# Fifteen steps on a minibinder for an FAD-binding FR-type domain

The target is an FAD-binding FR-type domain-containing protein from Archaea; the sequence used may be one domain of it.

Target sequence: MRRLINPYFLHPVRIVKINDEAPQVKMFTFELIENEYKEEFMREYREKHKEFVEVMVPGVGEAPFSICSSFYDEKLQLCIRAVGNVTRAIHRKKVGDILWIRGPYGRGFPLEEAKKKNVLIVGGGIGLAPLRAVIRSIMSKRGEYGSVTIMYGDRTPEHLLFKKEHKEWRKYFDFLVTVDKADDKWKGCVGVVTVLFKYAKLDPKNTVAMLCGPFIMYRFVIKKLLELGFKENQIYLSLERRMRCGVGNCRHCMIGNRFVCLDGPVFSFDELLKIPRSEVPETWLP

Starting binder, 94 residues: DDDFDDDDDDDDERLEFFFYHQYMYYMGESEDFDDEFEDFFDFFLRHKGNPEFKREVRRLVREIRRNPNITSEELLAMINRFAERFEEKLRREQ

Predicted complex (target, then binder):
Amino acid sequence: MRRLINPYFLHPVRIVKINDEAPQVKMFTFELIENEYKEEFMREYREKHKEFVEVMVPGVGEAPFSICSSFYDEKLQLCIRAVGNVTRAIHRKKVGDILWIRGPYGRGFPLEEAKKKNVLIVGGGIGLAPLRAVIRSIMSKRGEYGSVTIMYGDRTPEHLLFKKEHKEWRKYFDFLVTVDKADDKWKGCVGVVTVLFKYAKLDPKNTVAMLCGPFIMYRFVIKKLLELGFKENQIYLSLERRMRCGVGNCRHCMIGNRFVCLDGPVFSFDELLKIPRSEVPETWLP
Amino acid sequence: DDDFDDDDDDDDERLEFFFYHQYMYYMGESEDFDDEFEDFFDFFLRHKGNPEFKREVRRLVREIRRNPNITSEELLAMINRFAERFEEKLRREQ
């Protein structure tokens, strides 16, 4: 069945699993209730590599969330940090509860363009969640990609996301992790994510870089990538934190003449360089 | 305090990295922290070429370092007061 033209048309999902991932962070697994919508949703996600959904909590509001399940999974997963009214309301839900969604929307990371190339994934904090979709999708099609390096940074060992998956990821990928503050048990790297570059073996000419995290992180990571010889069209980043409505209605997500929710949230760095510099915060780019 | 020299280009990168590390250490504690600190970092980047601004920022950094258990709320208060004072100074000089 075709989705209706009304961009706010909502569909019910049931929470079937909740995982505690870190302080104030939970991963929710959903089942789409309406079979025809489920078929269309999963086809759109798998085939067009869409990026996010809108989640509505009755009586509270709605917000956009990047999908963190693989393109090939049968159920939708979202990893949600409780920081605002909508996210805290979602965190109060239990297995069996109903939420309402619309989507999938947006442009995701360029998995098709990355085939037969090496991949660098750089995640900061909750930004690892949309990258998990990429990580698990590449794992499912591992032989279609060259070497894959994952650089991930978070505040402390307790805040590391998807800890139960890290051993599996190391089987397929070069998985490098750092924390900003160690605890008594931490034996790994300490520092911001850019410190991990000294442990990576990258081939800049044949690597696609995929970034998701705080905007401040992008400035430092992109500077380092350019120094290593990456070209602007090899670097992709998500501007998902800019989004509000997810359908171009509120215009909060505008950057120059672009809407993050319609034209992104994933952009190549060379696309962003076409936006007048005065219209992009100094924090975001070198 | 000899950590930062006025004429050293490496000094600018060390100041940028200091604030990057402060942000990453506290990010996600509240929505207000993330947004307000990013606004401050943008303000810092716009003014970092001004020698008087750099002297004042070095003072701010020393003050932050003297309080290693500073909370995210206290850090925001410090940077907001700093930015407001410097903006007022700029208005008077124009």

All structures and binding outcomes described here are computed estimates, not measurements, and only experiment could confirm them.

Step 1. Two neighbouring substitutions were made in the binder's helix 1: Tyr20 to Phe and His21 to Tyr. Tyr20 lay against the target's Val192, Ile216, Met217 and Phe220; His21 rested on Val192. The pair was flagged as probably looser than the incumbent, which here was the starting design, and was not kept. Phe20 held all four of its predecessor's contacts, whereas Tyr21 only grazed the target's Asp180 and Val192. The bulkier ring may have fitted poorly at position 21, but the two changes were not tested apart.

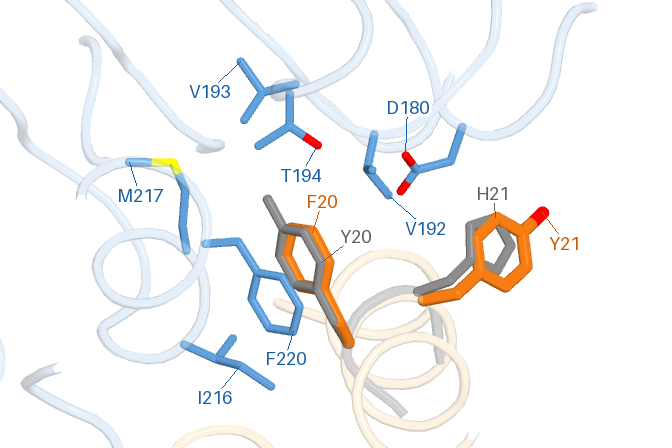
Tyr20 to Phe and His21 to Tyr (old side chains gray, new ones orange) beside the target's Val192, Ile216, Met217 and Phe220 (blue). In every panel, a dashed line is a polar contact in that particular model; a bond that most other predictions lack is treated as absent in the text.

Step 2. A single substitution in helix 1, Glu16 to Arg, replaced a side chain that formed a salt bridge with the target's Arg219 and packed on its Phe220. In this variant, the binder's predicted hold on the target was much weaker, and Glu16 stayed. The model gave Arg16 no dependable placement, so there were no new contacts to read. The likely reason is charge: a positive side chain had been set where the target already presents Arg219.

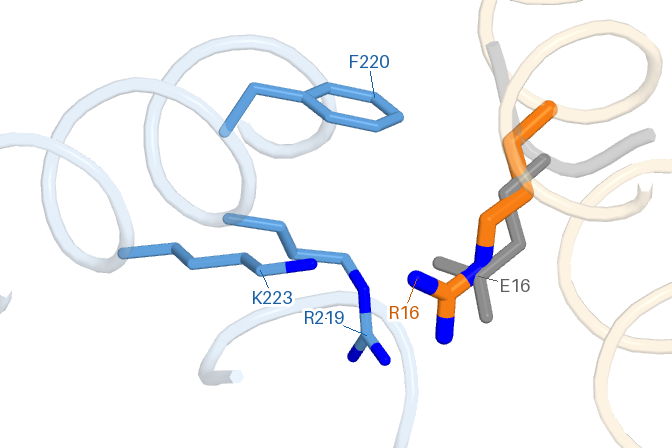
Glu16 to Arg, with the target's Arg219, Phe220 and Lys223.

Step 3. Tyr23 to His and Tyr26 to Arg were made together in helix 1. Tyr23 packed on the target's Pro214 and Ile216, while Tyr26 made only slight contact with Arg155. The double variant looked like a worse binder than the incumbent, by prediction, and was dropped. His23 kept Ile216 but lost Pro214, and Arg26 found no lasting partner. Small gains by the binder's Met27, on Gly125, and Phe37, on Ile216, did not make up the difference. A smaller, more polar ring probably covers this nonpolar patch less well.

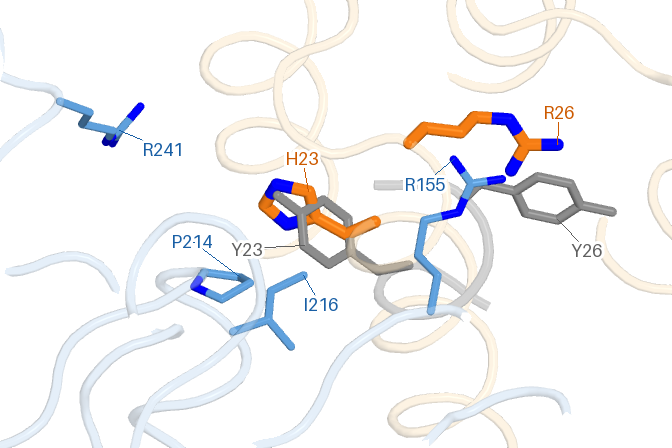
Tyr23 to His and Tyr26 to Arg, near the target's Arg155, Pro214, Ile216 and Arg241.

Step 4. Glu16 to Gln was combined with Asp34 to Glu, in helix 2. Glu16 bridged to the target's Arg219 and touched Phe220; Asp34 formed a salt bridge with the target's Arg81. The pair was flagged as probably indistinguishable from the incumbent, and the starting design was retained. Gln16 exchanged the salt bridge for a hydrogen bond to Arg219 and still packed on Phe220, while Glu34 bridged to both Arg81 and Arg241. A neutral polar side chain can probably sit beside Arg219 without repulsion.

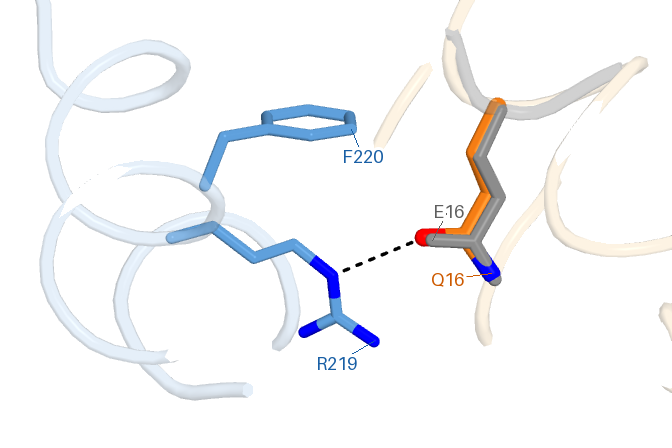
Glu16 to Gln, with the target's Arg219 and Phe220.

Step 5. Tyr23 to Leu and Met24 to Gln were introduced side by side in helix 1. Tyr23 packed on the target's Pro214 and Ile216, Met24 on Val192 and Pro214. In this variant, the binder's hold on the target was predicted to be weaker, and neither change was kept. Yet Leu23 kept both of its contacts, and the side chain of Gln24 gained hydrogen bonds to the backbone of the target's Asp154 and Gly191, though it left Pro214. The contacts do not explain the loss.

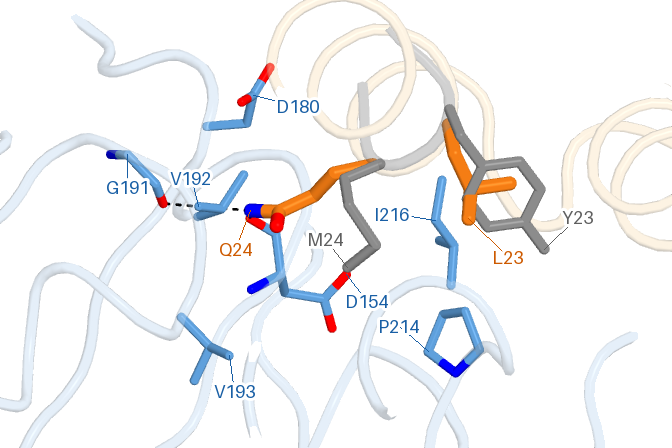
Tyr23 to Leu and Met24 to Gln, among the target's Asp154, Gly191, Val192, Pro214 and Ile216.

Step 6. Glu16 to Lys was paired with Phe41 to Thr, in helix 2. Glu16 had its salt bridge to the target's Arg219 and its packing on Phe220; Phe41 was buried against Ile216, Phe220 and Thr283. The double variant looked like a far worse binder than the incumbent, by prediction, and was rejected. Neither new side chain could be placed with any certainty. Lys16 again puts positive charge near Arg219, which probably hurt, but the share owed to Thr41 cannot be separated.

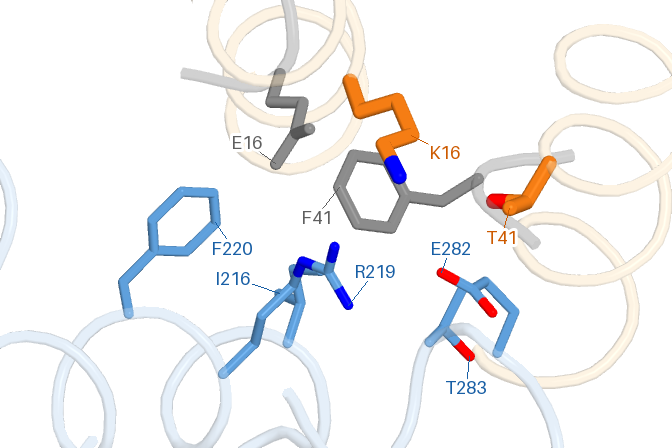
Glu16 to Lys and Phe41 to Thr, with the target's Ile216, Arg219, Phe220, Glu282 and Thr283.

Step 7. Glu16 to Arg returned, now with Glu31 to Phe at helix 2. Glu16's partners were the target's Arg219 and Phe220, as before; Glu31 only brushed Val83 and Gly84. The pair was flagged as probably much looser than the incumbent, so the starting design stood. Once more the model offered no reliable position for either new side chain. Repulsion between Arg16 and Arg219 remains the likeliest reason, since Arg16 alone had fared equally badly; the effect of Phe31 is unknown.

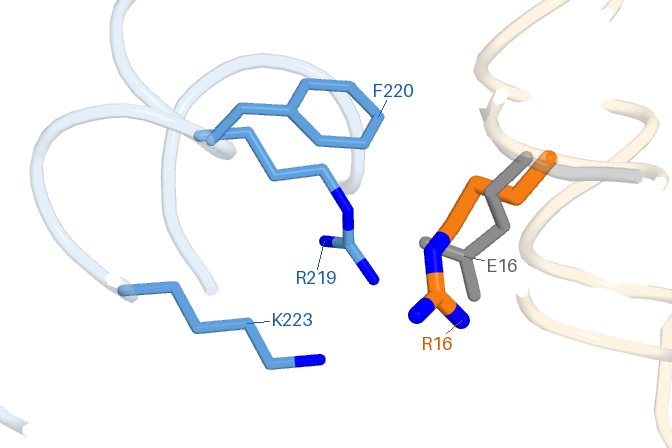
Glu16 to Arg, laid onto the earlier design's pose, with the target's Arg219, Phe220 and Lys223.

Step 8. Phe17 to Tyr was made alone in helix 1, where Phe17 packed on the target's Val192. In this variant, the binder's hold on the target was predicted to be stronger, and Tyr17 was carried forward in a new incumbent. Tyr17 kept Val192 and added Phe220, while the binder's Tyr25 picked up contact with Asp180. The gain probably reflects the wider contact of a slightly larger aromatic side chain.

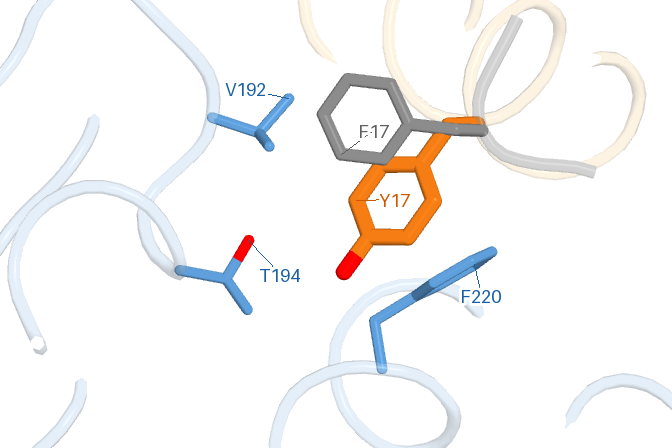
Phe17 to Tyr, with the target's Val192, Thr194 and Phe220.

Step 9. Tyr23 to Leu was now tried by itself, on the Tyr17 background. Tyr23 still packed on the target's Pro214 and Ile216. The variant looked like a worse binder than the incumbent, by prediction, and Tyr23 was retained. Leu23 reached only Ile216, and the salt bridge between the binder's Glu16 and the target's Arg219 disappeared. Loss of the aromatic ring is the probable cause.

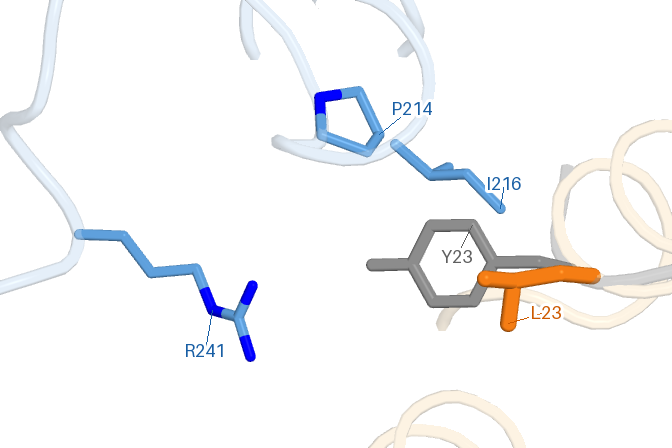
Tyr23 to Leu, with the target's Pro214, Ile216 and Arg241.

Step 10. Met27 to Arg, at the end of helix 1, was joined by Gly28 to Leu in the following loop. Met27 packed on the target's Pro214; Gly28 lightly touched Arg81 and Val83. The pair was flagged as probably looser than the incumbent and was discarded. Arg27 kept Pro214 but came near the like-charged Arg241, and Leu28 packed on Arg81. Elsewhere, the binder's Glu16 and Glu38 lost their salt bridges to Arg219 and Arg241. Repulsion at Arg241 may have contributed, though the substitutions were not separated.

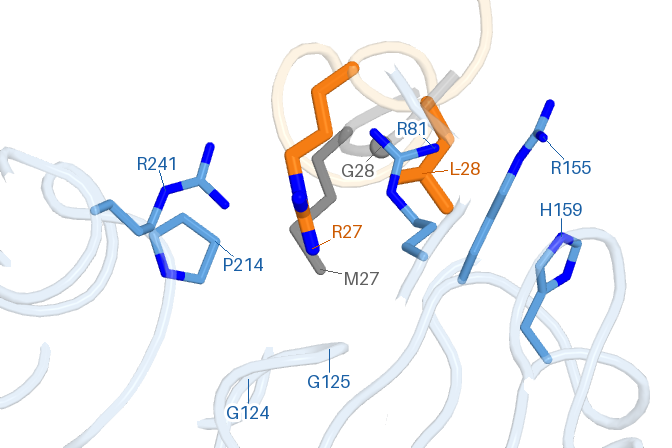
Met27 to Arg and Gly28 to Leu, with the target's Arg81, Gly124, Gly125, Pro214 and Arg241.

Step 11. Phe41 to Gln was a single substitution in helix 2. In the incumbent, Phe41 packed on the target's Ile216, Arg219, Phe220 and Thr283. In this variant, the binder's hold on the target was predicted to be much weaker, and Phe41 stayed. Gln41 kept only Ile216. A polar side chain is probably a poor substitute for a large aromatic one in this largely nonpolar setting.

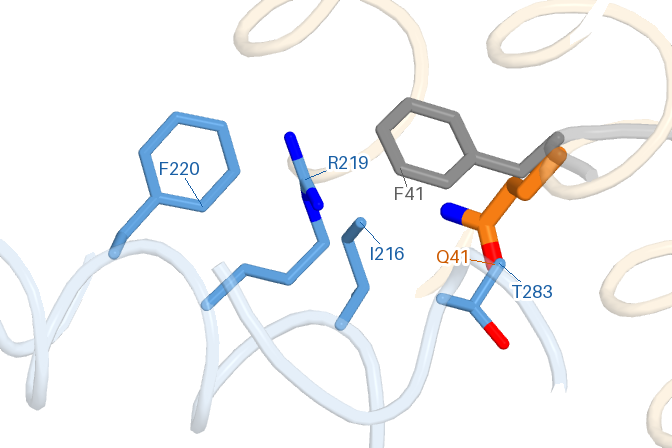
Phe41 to Gln, with the target's Ile216, Arg219, Phe220 and Thr283.

Step 12. Glu16 to Gln came back, this time with Gly28 to Asp. Glu16 bridged to the target's Arg219 and packed on Phe220; Gly28 merely skimmed Arg81 and Val83. The double variant looked like a better binder than the incumbent, by prediction, and both changes were carried forward. Gln16 kept Phe220, and Asp28 formed a salt bridge with Arg81. The binder's Glu38 exchanged its bridge to Arg241 for contacts with Thr283. The new opposite-charge pairing at Arg81 probably helped, but the pair was not split.

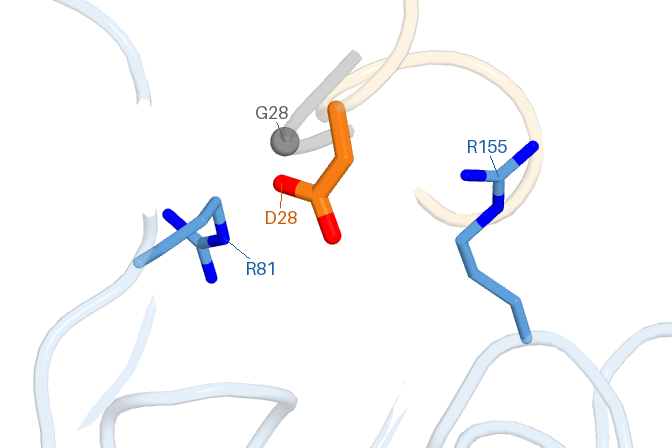
Gly28 to Asp, with the target's Arg81 and Arg155.

Step 13. Tyr20 to Leu and Met27 to Tyr were made together in helix 1. Tyr20 packed on the target's Val192, Ile216, Met217 and Phe220, and Met27 on Pro214. The pair was flagged as probably tighter than the incumbent, and both changes were kept. Leu20 gave up only Met217. The side chain of Tyr27 formed hydrogen bonds to the backbone of the target's Gly124 and Ile126, and packed on Pro214 and Arg241. Those added polar contacts may account for the gain, though neither substitution was tested alone.

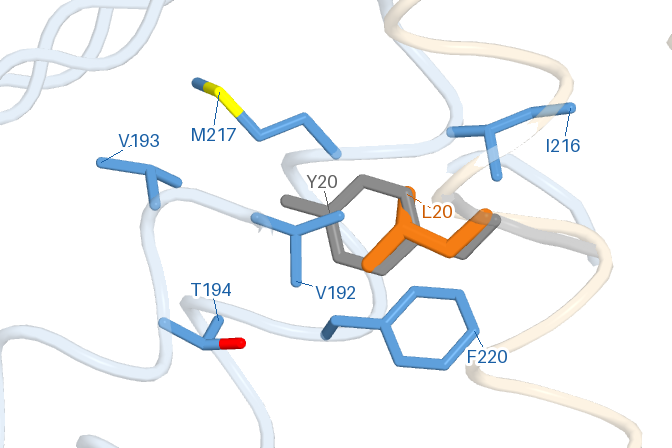
Tyr20 to Leu, with the target's Val192, Ile216, Met217 and Phe220.

Step 14. His21 to Asp was combined with Tyr23 to Phe. The side chain of His21 now hydrogen-bonded to the backbone of the target's Asp180 and packed on Asp180 and Val192; that of Tyr23 hydrogen-bonded to the backbone of Phe215 and packed on Pro214 and Ile216. In this variant, the binder's hold on the target was predicted to be much weaker, and both residues were retained. Asp21 sat near the like-charged Asp180, and Phe23 kept its packing but lost its hydrogen bond. Charge repulsion is a likely contributor, with the two effects unseparated.

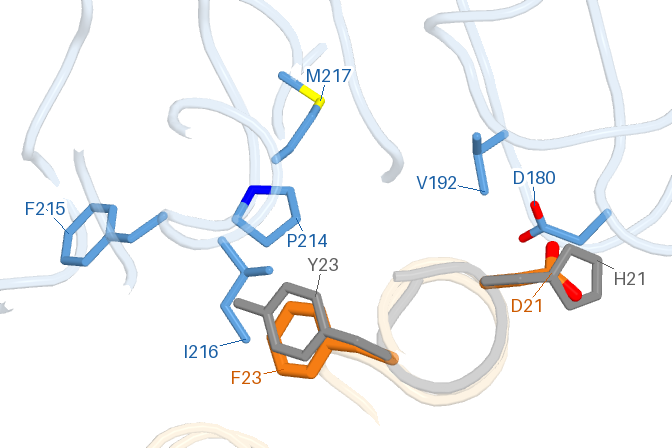
His21 to Asp and Tyr23 to Phe, with the target's Asp180, Val192, Pro214, Phe215 and Ile216.

Step 15. Asp34 to Arg, in helix 2, replaced a side chain that formed a salt bridge with the target's Arg241. The variant looked like neither a better nor a worse binder than the incumbent, by prediction, and Asp34 was kept. Arg34 packed on Arg241 despite the shared charge. The binder's Tyr27 lost its hydrogen bonds to Gly124 and Ile126 but gained one to Arg241. The contacts do not show clearly why the exchange cost so little.

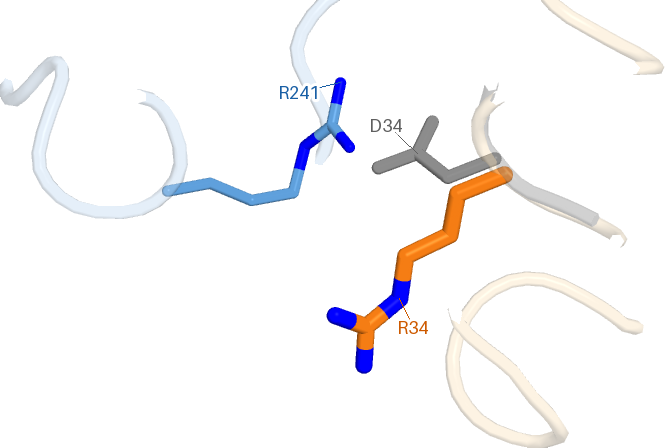
Asp34 to Arg, with the target's Arg241.

The overall best is therefore the design from step 13, carrying Gln16, Tyr17, Leu20, Tyr27 and Asp28. It is predicted to bind far more tightly than the starting design.

Final binder: DDDFDDDDDDDDERLQYFFLHQYMYYYDESEDFDDEFEDFFDFFLRHKGNPEFKREVRRLVREIRRNPNITSEELLAMINRFAERFEEKLRREQ

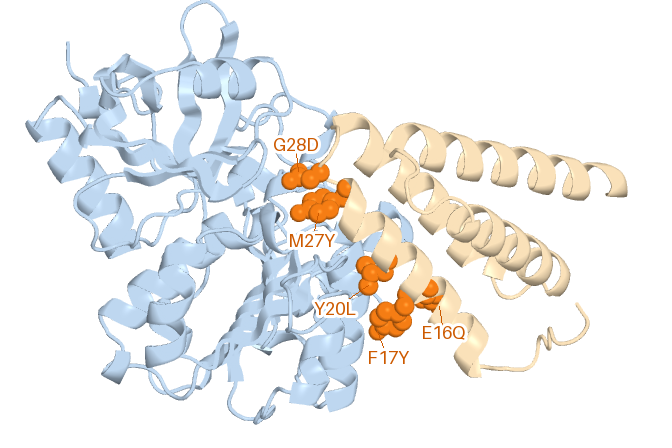
The whole final complex, target pale blue and binder pale orange, with the side chains that differ from the start as orange spheres.

What this target wants from a binder, so far as the predictions go, is an aromatic and nonpolar core framed by well-placed charge. Position 41 favors Phe against the target's Ile216, Phe220 and Thr283; Gln alone was far worse. Position 23 favors Tyr against Pro214 and Ile216: Leu alone lost, and His and Phe lost in pairs. Tyr at 17 helped by itself. Leu at 20 and Tyr at 27 belong to a favored pair, so their separate merits remain open.

Beside the target's Arg219, position 16 should avoid positive charge. Arg alone was far worse, while Gln was tolerated in both of its pairings. Asp at 28, facing Arg81, appeared in a favored pair, whereas Leu there appeared in a losing one. At 21, near Asp180, His is the safest choice seen; Tyr and Asp both lost, though only in company. Position 34 seems forgiving, since Arg alone made no predicted difference, so a salt bridge there should not be assumed to matter. The predictions favor keeping the aromatic contacts first, then matching charge to each neighbouring target residue.